User: The target is haloacid dehalogenase from the Parcubacteria group.

Target sequence: MNNLLKKSIKKYQKVQDLAYGVQKLSNKIRTKSKEAIALLRRDNIKESKKNIKETEELFKLINKIIKKNRELLNQSFYKEAVEEYIEAITYFNFLTSSKTKIPDFIKVGAEEIISGTCDFTGELVRRAVTIANLKNLQDLTLYQKAVENVAQELTKVGFRGKLRQKYDEVERNLRKLEDILYDIKLKK

Starting minibinder: SEERFIRRIFRELRRKSRGNPEARRKLRRYEARFNFFSNFFGDISESVLRVFARALRRFARKYFQ

In silico complex, binder last:
Amino acid sequence: MNNLLKKSIKKYQKVQDLAYGVQKLSNKIRTKSKEAIALLRRDNIKESKKNIKETEELFKLINKIIKKNRELLNQSFYKEAVEEYIEAITYFNFLTSSKTKIPDFIKVGAEEIISGTCDFTGELVRRAVTIANLKNLQDLTLYQKAVENVAQELTKVGFRGKLRQKYDEVERNLRKLEDILYDIKLKK
Amino acid sequence: SEERFIRRIFRELRRKSRGNPEARRKLRRYEARFNFFSNFFGDISESVLRVFARALRRFARKYFQ
Repeated sequence: MNNLLKKSIKKYQKVQDLAYGVQKLSNKIRTKSKEAIALLRRDNIKESKKNIKETEELFKLINKIIKKNRELLNQSFYKEAVEEYIEAITYFNFLTSSKTKIPDFIKVGAEEIISGTCDFTGELVRRAVTIANLKNLQDLTLYQKAVENVAQELTKVGFRGKLRQKYDEVERNLRKLEDILYDIKLKK
Repeated sequence: SEERFIRRIFRELRRKSRGNPEARRKLRRYEARFNFFSNFFGDISESVLRVFARALRRFARKYFQ
């Protein structure tokens, strides 16, 4: 009993240390991804790309410290970081070119892709409000079409919990864009 | 298909835009948006294709009247 318990405690502490390491790196990834999104709002493409590349290096570091303990990537901190990264890279690709892909070494779950895409539609609405006075009806129409396409794909699914809330936000975002476009057409 | 037709229009306008940096920059922005829809959604709906067709028609009138 005594040696078994001591060995089990050491195993437990080692796994907890690795989990804490993943949590710290995941928080850095989430922060860097949020910074990239803020830079994209200001059309600072160059610095946003730099931040995205830095998050990708942090994902490599996570893979290095966990080694074979891949179950440590099931933590909510990691999933939230992936979600934010997906939002950042999706928004980056929308504004620039769709050449940036999610690297194969990043473990990405379906729920994080869906949630990050939903959050991306919110950034399109935010941007649309900013540029509405510039009378760029064609760009605004494309923003609305992008959100509409997301909504059309997601309406096929019976979401629950967090993802249901995200889907409801997409529908609200679509309505906001439609209202912005309608208001602009009326002022012509 | 209508998507192939739009891609052909992009190619021709890219060729005509040689020597006009402003036209090339604007066309690249439209092409980037078009590729986003194609890559992210897999297909481009007819309503989205019509938006691009209208945008490219206006582009051609502005620069190549």

Reply: Every structure and binding effect described here is computed, not measured.

User: The first candidate is F40N. The binder's Phe40, in helix 2, rests against the target's Thr90 and Thr117. What happens?

Reply: Predicted binding is weaker, and the starting design remains the baseline. No reliable bound structure emerges. A small polar amide probably cannot cover the threonines as the ring does.

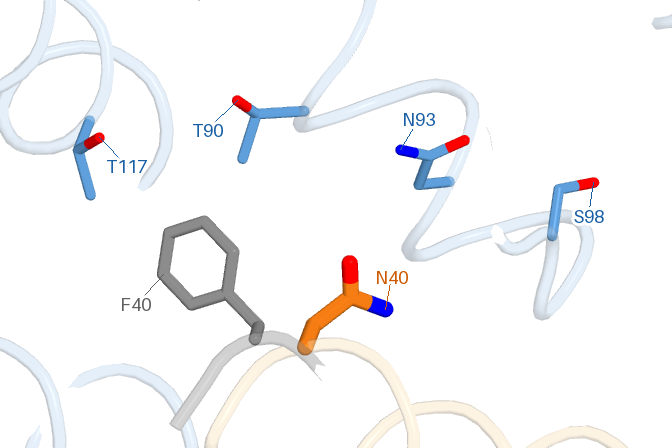
F40N near target Thr90 and Thr117, with the old side chain gray, the new one orange and target residues blue. Throughout, dashed lines are the polar contacts of just the one model drawn; some don't hold up in repeat predictions, and the text doesn't count them.

User: What about F36Q+F37L+N39S, all in helix 2? Phe36 contacts the target's Thr90, Asn93, Phe94 and Phe120, Phe37 meets its Leu142, Lys145 and Ala146, and Asn39 has no regular partner.

Reply: This candidate comes out behind in the prediction, with its placement uncertain. Losing neighboring aromatic rings plausibly strips away nonpolar contact, though no single swap can be blamed.

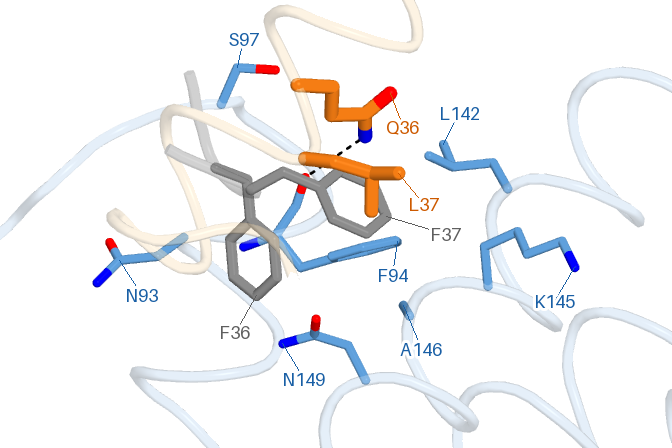
F36Q and F37L with target Phe94, Leu142, Lys145 and Ala146.

User: And F36L alone, at the position facing the target's Phe94 and Phe120?

Reply: It is predicted to bind worse, again without a dependable docked structure. Leucine is still hydrophobic, so the site likely needs the size or flat shape of phenylalanine too.

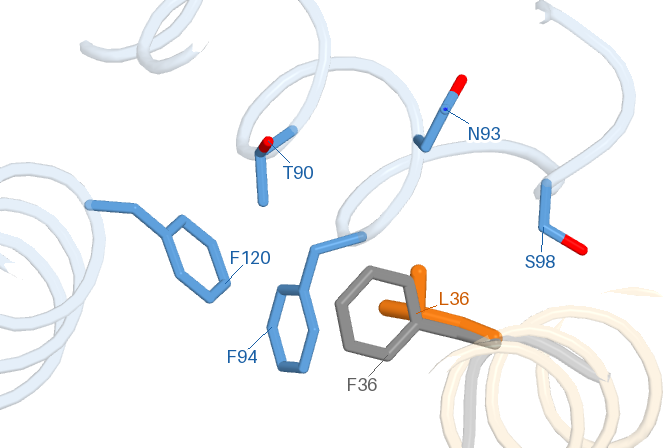
F36L overlaid on the baseline's pose, with target Thr90, Phe94 and Phe120.

User: In helix 3, the binder's Val48 leans against the target's Lys145. How does V48I fare?

Reply: The swap is predicted to impair binding and is dropped. The complex is too uncertain to read contacts from, but the extra carbon may crowd a snug spot.

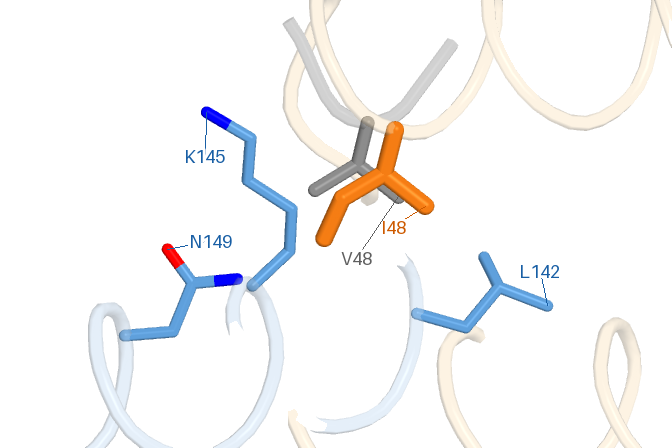
V48I with target Leu142, Lys145 and Asn149.

User: Next is R29G+V51T+K62R. Arg29, in helix 2, forms a salt bridge with the target's Asp139. In helix 3, Val51 touches the target's Thr141 and Leu142, while Lys62 makes no lasting contact.

Reply: This is expected to be a stronger binder and becomes the baseline. Thr51, shaped much like valine, keeps the same partners, while Gly29 and Arg62 do not engage the target. The binder's Tyr30 gains contact with Leu142 as Phe37 loses it, and Arg33 gives up its hydrogen bond to the target's Leu95 backbone. The Arg29 salt bridge appears dispensable, but these contacts do not reveal which swap helps.

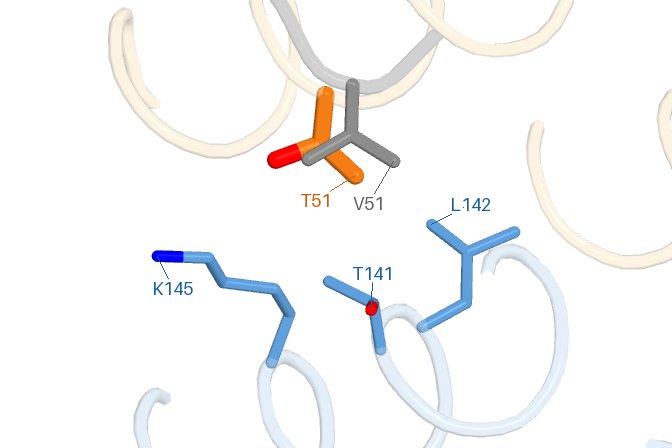
V51T with target Thr141, Leu142 and Lys145.

User: The binder's Phe41, in helix 2, lies against the target's Asn149 and Val150. What does F41V do?

Reply: Predicted binding is much weaker, and no credible arrangement of the two chains appears. Valine may be too short to reach across this patch.

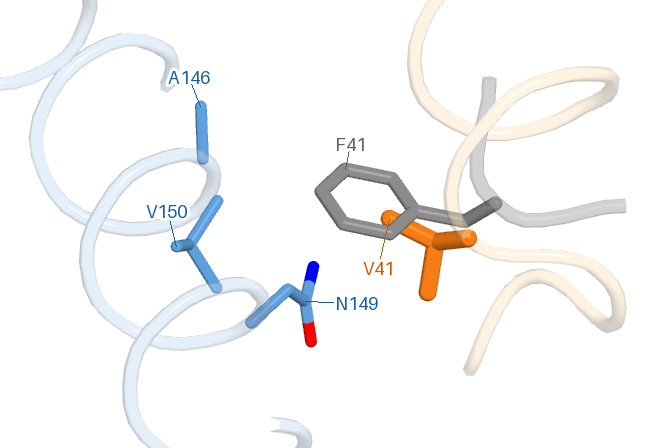
F41V with target Ala146, Asn149 and Val150.

User: How about A32S+F40L+S47Y? In helix 2, Ala32 touches the target's Thr96, and Phe40 covers Thr90 and Thr117. In helix 3, Ser47 hydrogen-bonds to the target's Lys145.

Reply: It comes out far behind in the prediction, with no trustworthy binding mode. Losing the Phe40 ring is a suspect, given F40N, but a bulky Tyr47 or polar Ser32 could also contribute.

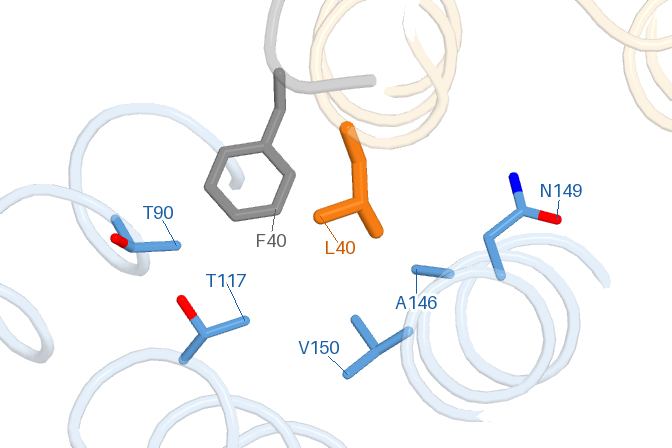
F40L overlaid on the baseline's pose, with target Thr90 and Thr117.

User: Suppose the ring beside the target's Asn149 and Val150 gains a hydroxyl, through F41Y?

Reply: That candidate is predicted to bind far worse, so Phe41 stays for now. Its docking is unresolved. The hydroxyl may overfill the space or sit buried without a hydrogen-bonding partner.

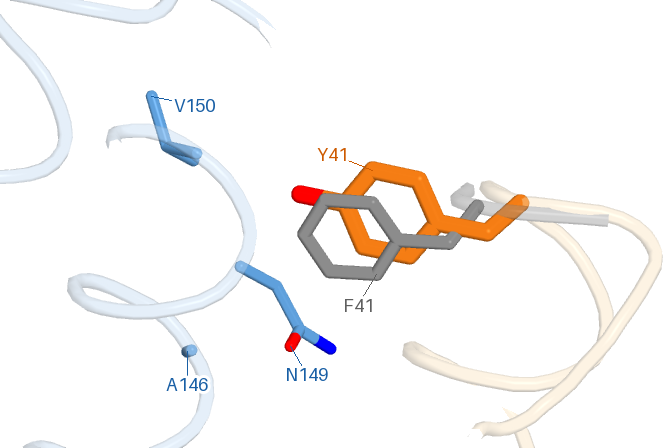
F41Y overlaid on the baseline's pose, with target Ala146, Asn149 and Val150.

User: The binder's Ser45 lies in the loop between helices 2 and 3, without a consistent target contact. What comes of S45E?

Reply: It is predicted to improve binding and joins the baseline. Glu45 hydrogen-bonds to the target's Asn149, and the binder's Tyr30 picks up contact with Asp139. The longer side chain probably reaches a partner that serine cannot.

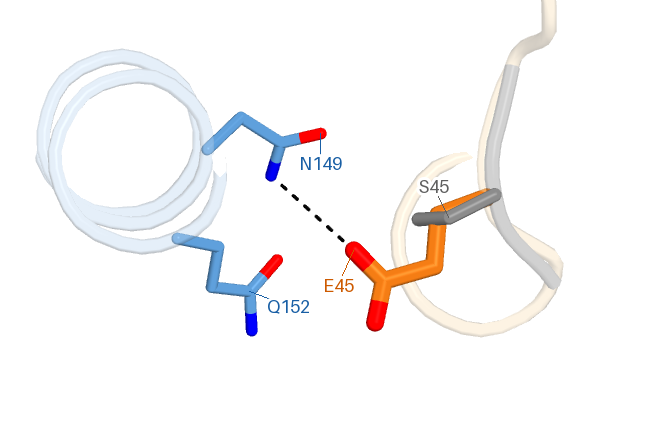
S45E with target Asn149 and Gln152.

User: And K26E? The binder's Lys26, in helix 2, only grazes the target's Asn136.

Reply: Predicted binding is stronger, so this swap is carried forward. Glu26 brushes Asn136 just as lightly, leaving the gain unexplained by contacts. Reducing the positive charge of an arginine-rich binder facing a lysine-rich target might help.

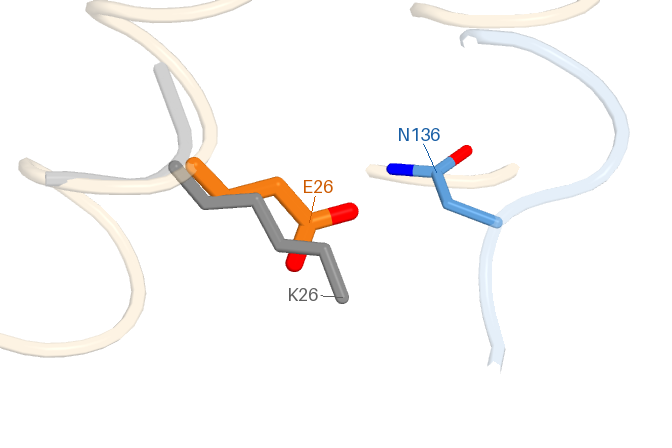
K26E with target Asn136.

User: What about F36I, where the binder's ring meets the target's Thr90, Asn93, Phe94 and Phe120?

Reply: It is expected to be a much weaker binder and cannot be placed with confidence. Like leucine, isoleucine presumably lacks the broad face that suits these aromatic neighbors.

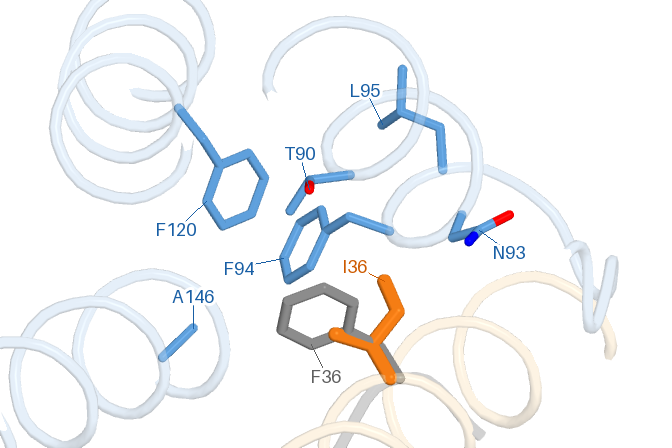
F36I overlaid on the baseline's pose, with target Thr90, Phe94 and Phe120.

User: The binder's Arg28, in helix 2, skims the target's Ser97. Does R28N matter?

Reply: Predicted binding is about the same, and the baseline keeps arginine. Asn28 has the same faint contact, suggesting that this side chain contributes little here.

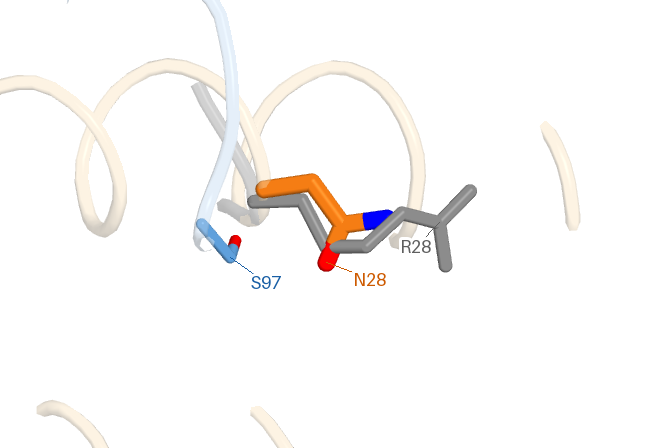
R28N with target Ser97.

User: How does F41I do? The binder's Phe41 still sits against the target's Asn149 and Val150.

Reply: It comes out ahead in the prediction and becomes the baseline. Ile41 keeps both partners while its neighbors shift: Asn35 meets the target's Lys99, Phe37 meets Asn149, and Phe36 trades Thr90 for Ala146. Isoleucine may offer more reach than valine without tyrosine's bulk or hydroxyl, letting the helix settle differently. Those two were tried on an earlier baseline, however, so the comparison is imperfect.

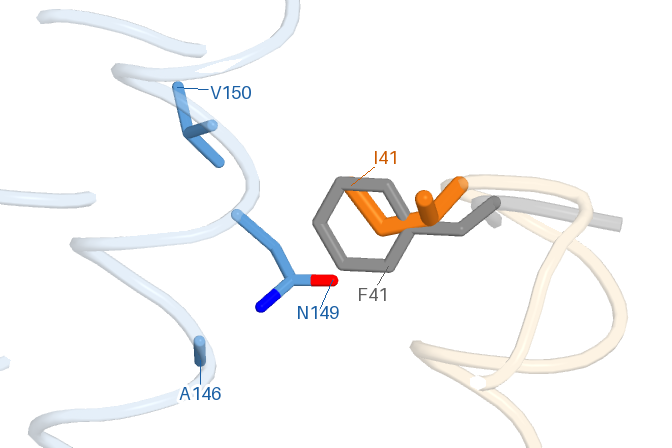
F41I with target Ala146, Asn149 and Val150.

User: Now R33M+F36Y+F40A, in helix 2. Arg33 hydrogen-bonds to the target's Phe94 backbone, forms a salt bridge with Asp139, and lies against Phe94, Leu142 and Tyr143. Phe36 contacts Phe94, Phe120 and Ala146, and Phe40 contacts Thr90 and Thr117.

Reply: Together they are predicted to impair binding severely, and no convincing complex results. Methionine cannot make arginine's polar bonds, tyrosine brings a hydroxyl into nonpolar surroundings, and alanine removes a ring. Any or all could be responsible.

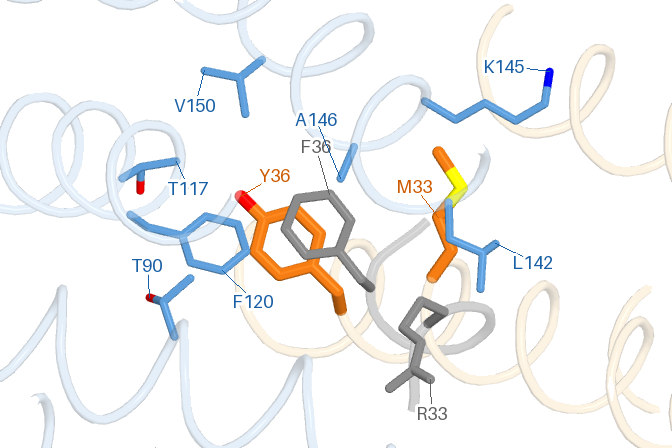
R33M and F36Y with target Phe120, Leu142 and Ala146.

User: The binder's Ala32, in helix 2, now nestles against the target's Phe94, Leu95 and Thr96. What follows from A32G?

Reply: This candidate is predicted to bind better and is the new baseline. Gly32 makes a backbone-to-backbone hydrogen bond with Thr96. The binder's Arg28 makes another with Ser97, and both Arg28 and Glu31 press against that serine, although Glu45 loses its bond to Asn149. Glycine usually destabilizes helices, but removing the methyl group likely lets this one approach the target's loop more closely.

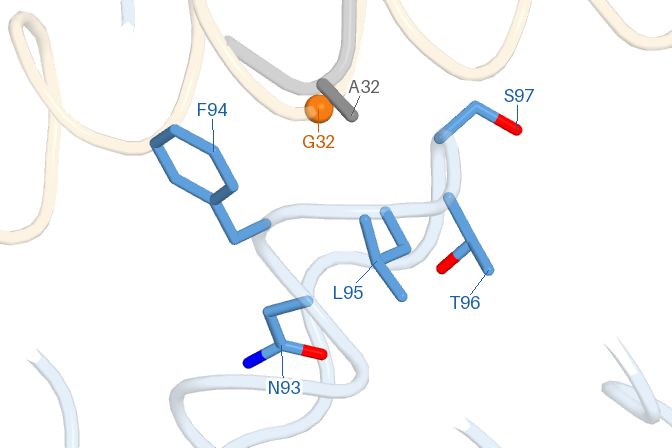
A32G with target Phe94, Leu95, Thr96 and Ser97.

User: What of S47P, at the helix 3 serine that hydrogen-bonds to the target's Lys145?

Reply: The prediction is essentially unchanged, so Ser47 stays. Pro47 lacks the hydroxyl and only brushes Lys145. That bond seems to matter little, and proline is often tolerated near the start of a helix.

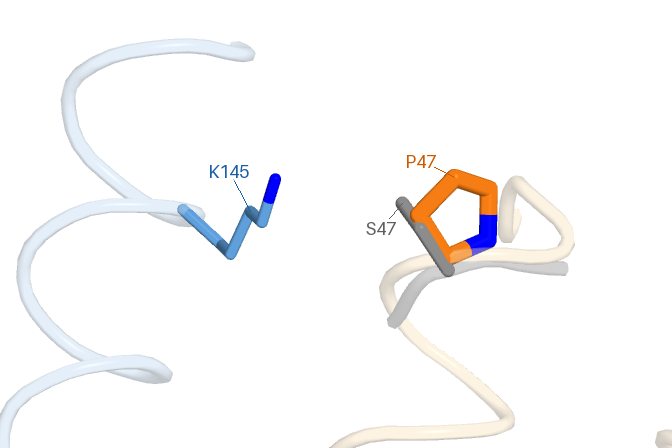
S47P with target Lys145.

User: And F36Q+F52Y+A55I? Phe36 contacts the target's Phe94, Phe120, Ala146 and Val150. In helix 3, Phe52 rests on the target's Leu142, and Ala55 lightly touches Gln138 and Leu142.

Reply: Predicted binding is far weaker, with no well-defined bound position. A polar Gln36 is a likely contributor, since every candidate replacing Phe36 has fallen behind, but added bulk around Leu142 could also interfere.

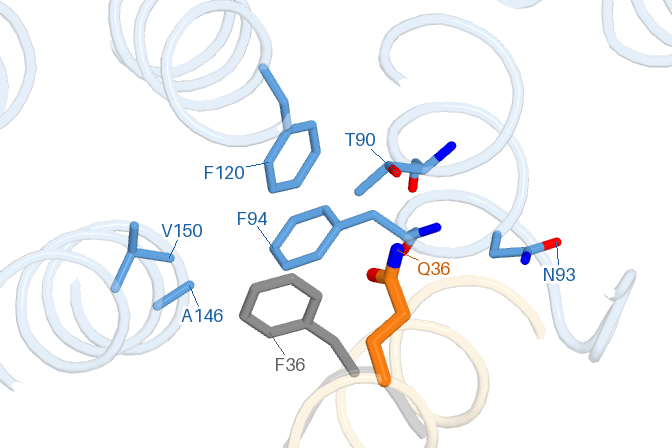
F36Q overlaid on the baseline's pose, with target Phe94, Phe120, Ala146 and Val150.

User: The binder's Asn39, in helix 2, now makes glancing contact with the target's Lys99. What does N39S do alone?

Reply: It comes out about level in the prediction and is not adopted. Ser39 has no persistent target contact, so the position looks peripheral. This suggests that the phenylalanine swaps drive the setback in F36Q+F37L+N39S.

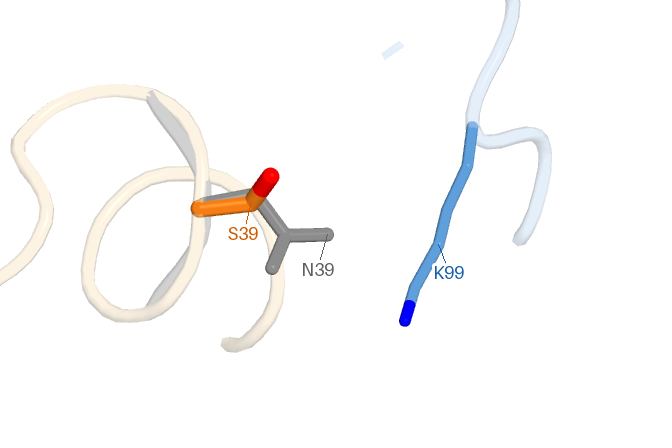
N39S with target Lys99.

User: Which design is best overall?

Reply: It is the baseline carrying K26E+R29G+A32G+F41I+S45E+V51T+K62R. It is expected to be a far stronger binder than the starting design, and its interface is modelled with confidence.

Final sequence: SEERFIRRIFRELRRKSRGNPEARRELRGYEGRFNFFSNFIGDIEESVLRTFARALRRFARRYFQ

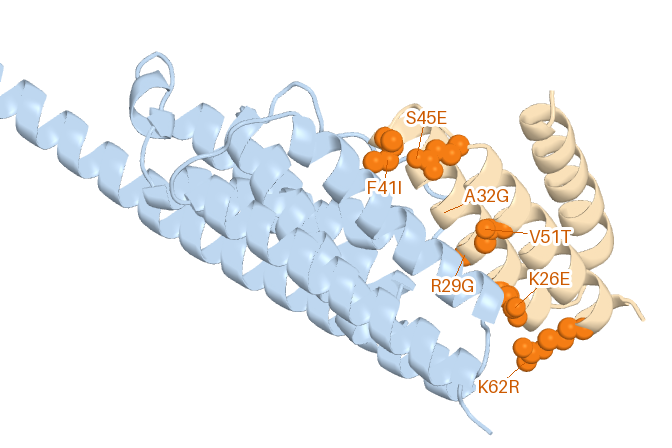
The final complex, with the target pale blue, the binder pale orange and side chains that differ from the start as orange spheres.

User: What does this target want from a binder?

Reply: The predictions favor a nonpolar face on helix 2. Phe36 fits against the target's Phe94, Phe120, Ala146 and Val150, and Phe40 covers Thr90 and Thr117. Position 41, beside the target's Asn149, does best with isoleucine among the residues tried. The binder's Phe37 lies along Lys145, Ala146 and Asn149, while Arg33 bonds to Asp139 and the Phe94 backbone. Both look worth keeping, though neither is changed in isolation.

Glycine is favored at position 32, where the binder's backbone meets the target's loop at Thr96 and Ser97. On helix 3, the best design sets Val48 against the target's Lys145, Thr51 against Thr141 and Leu142, and Phe52 against Leu142. Glutamate is preferred at binder positions 26 and 45, although the Glu45 hydrogen bond does not persist in the final model. Positions 28, 39 and 47 tolerate the single swaps tried.

The predictions argue against leucine or isoleucine at 36, asparagine at 40, valine or tyrosine at 41, and isoleucine at 48. At these positions, side-chain size and shape appear to matter alongside hydrophobicity.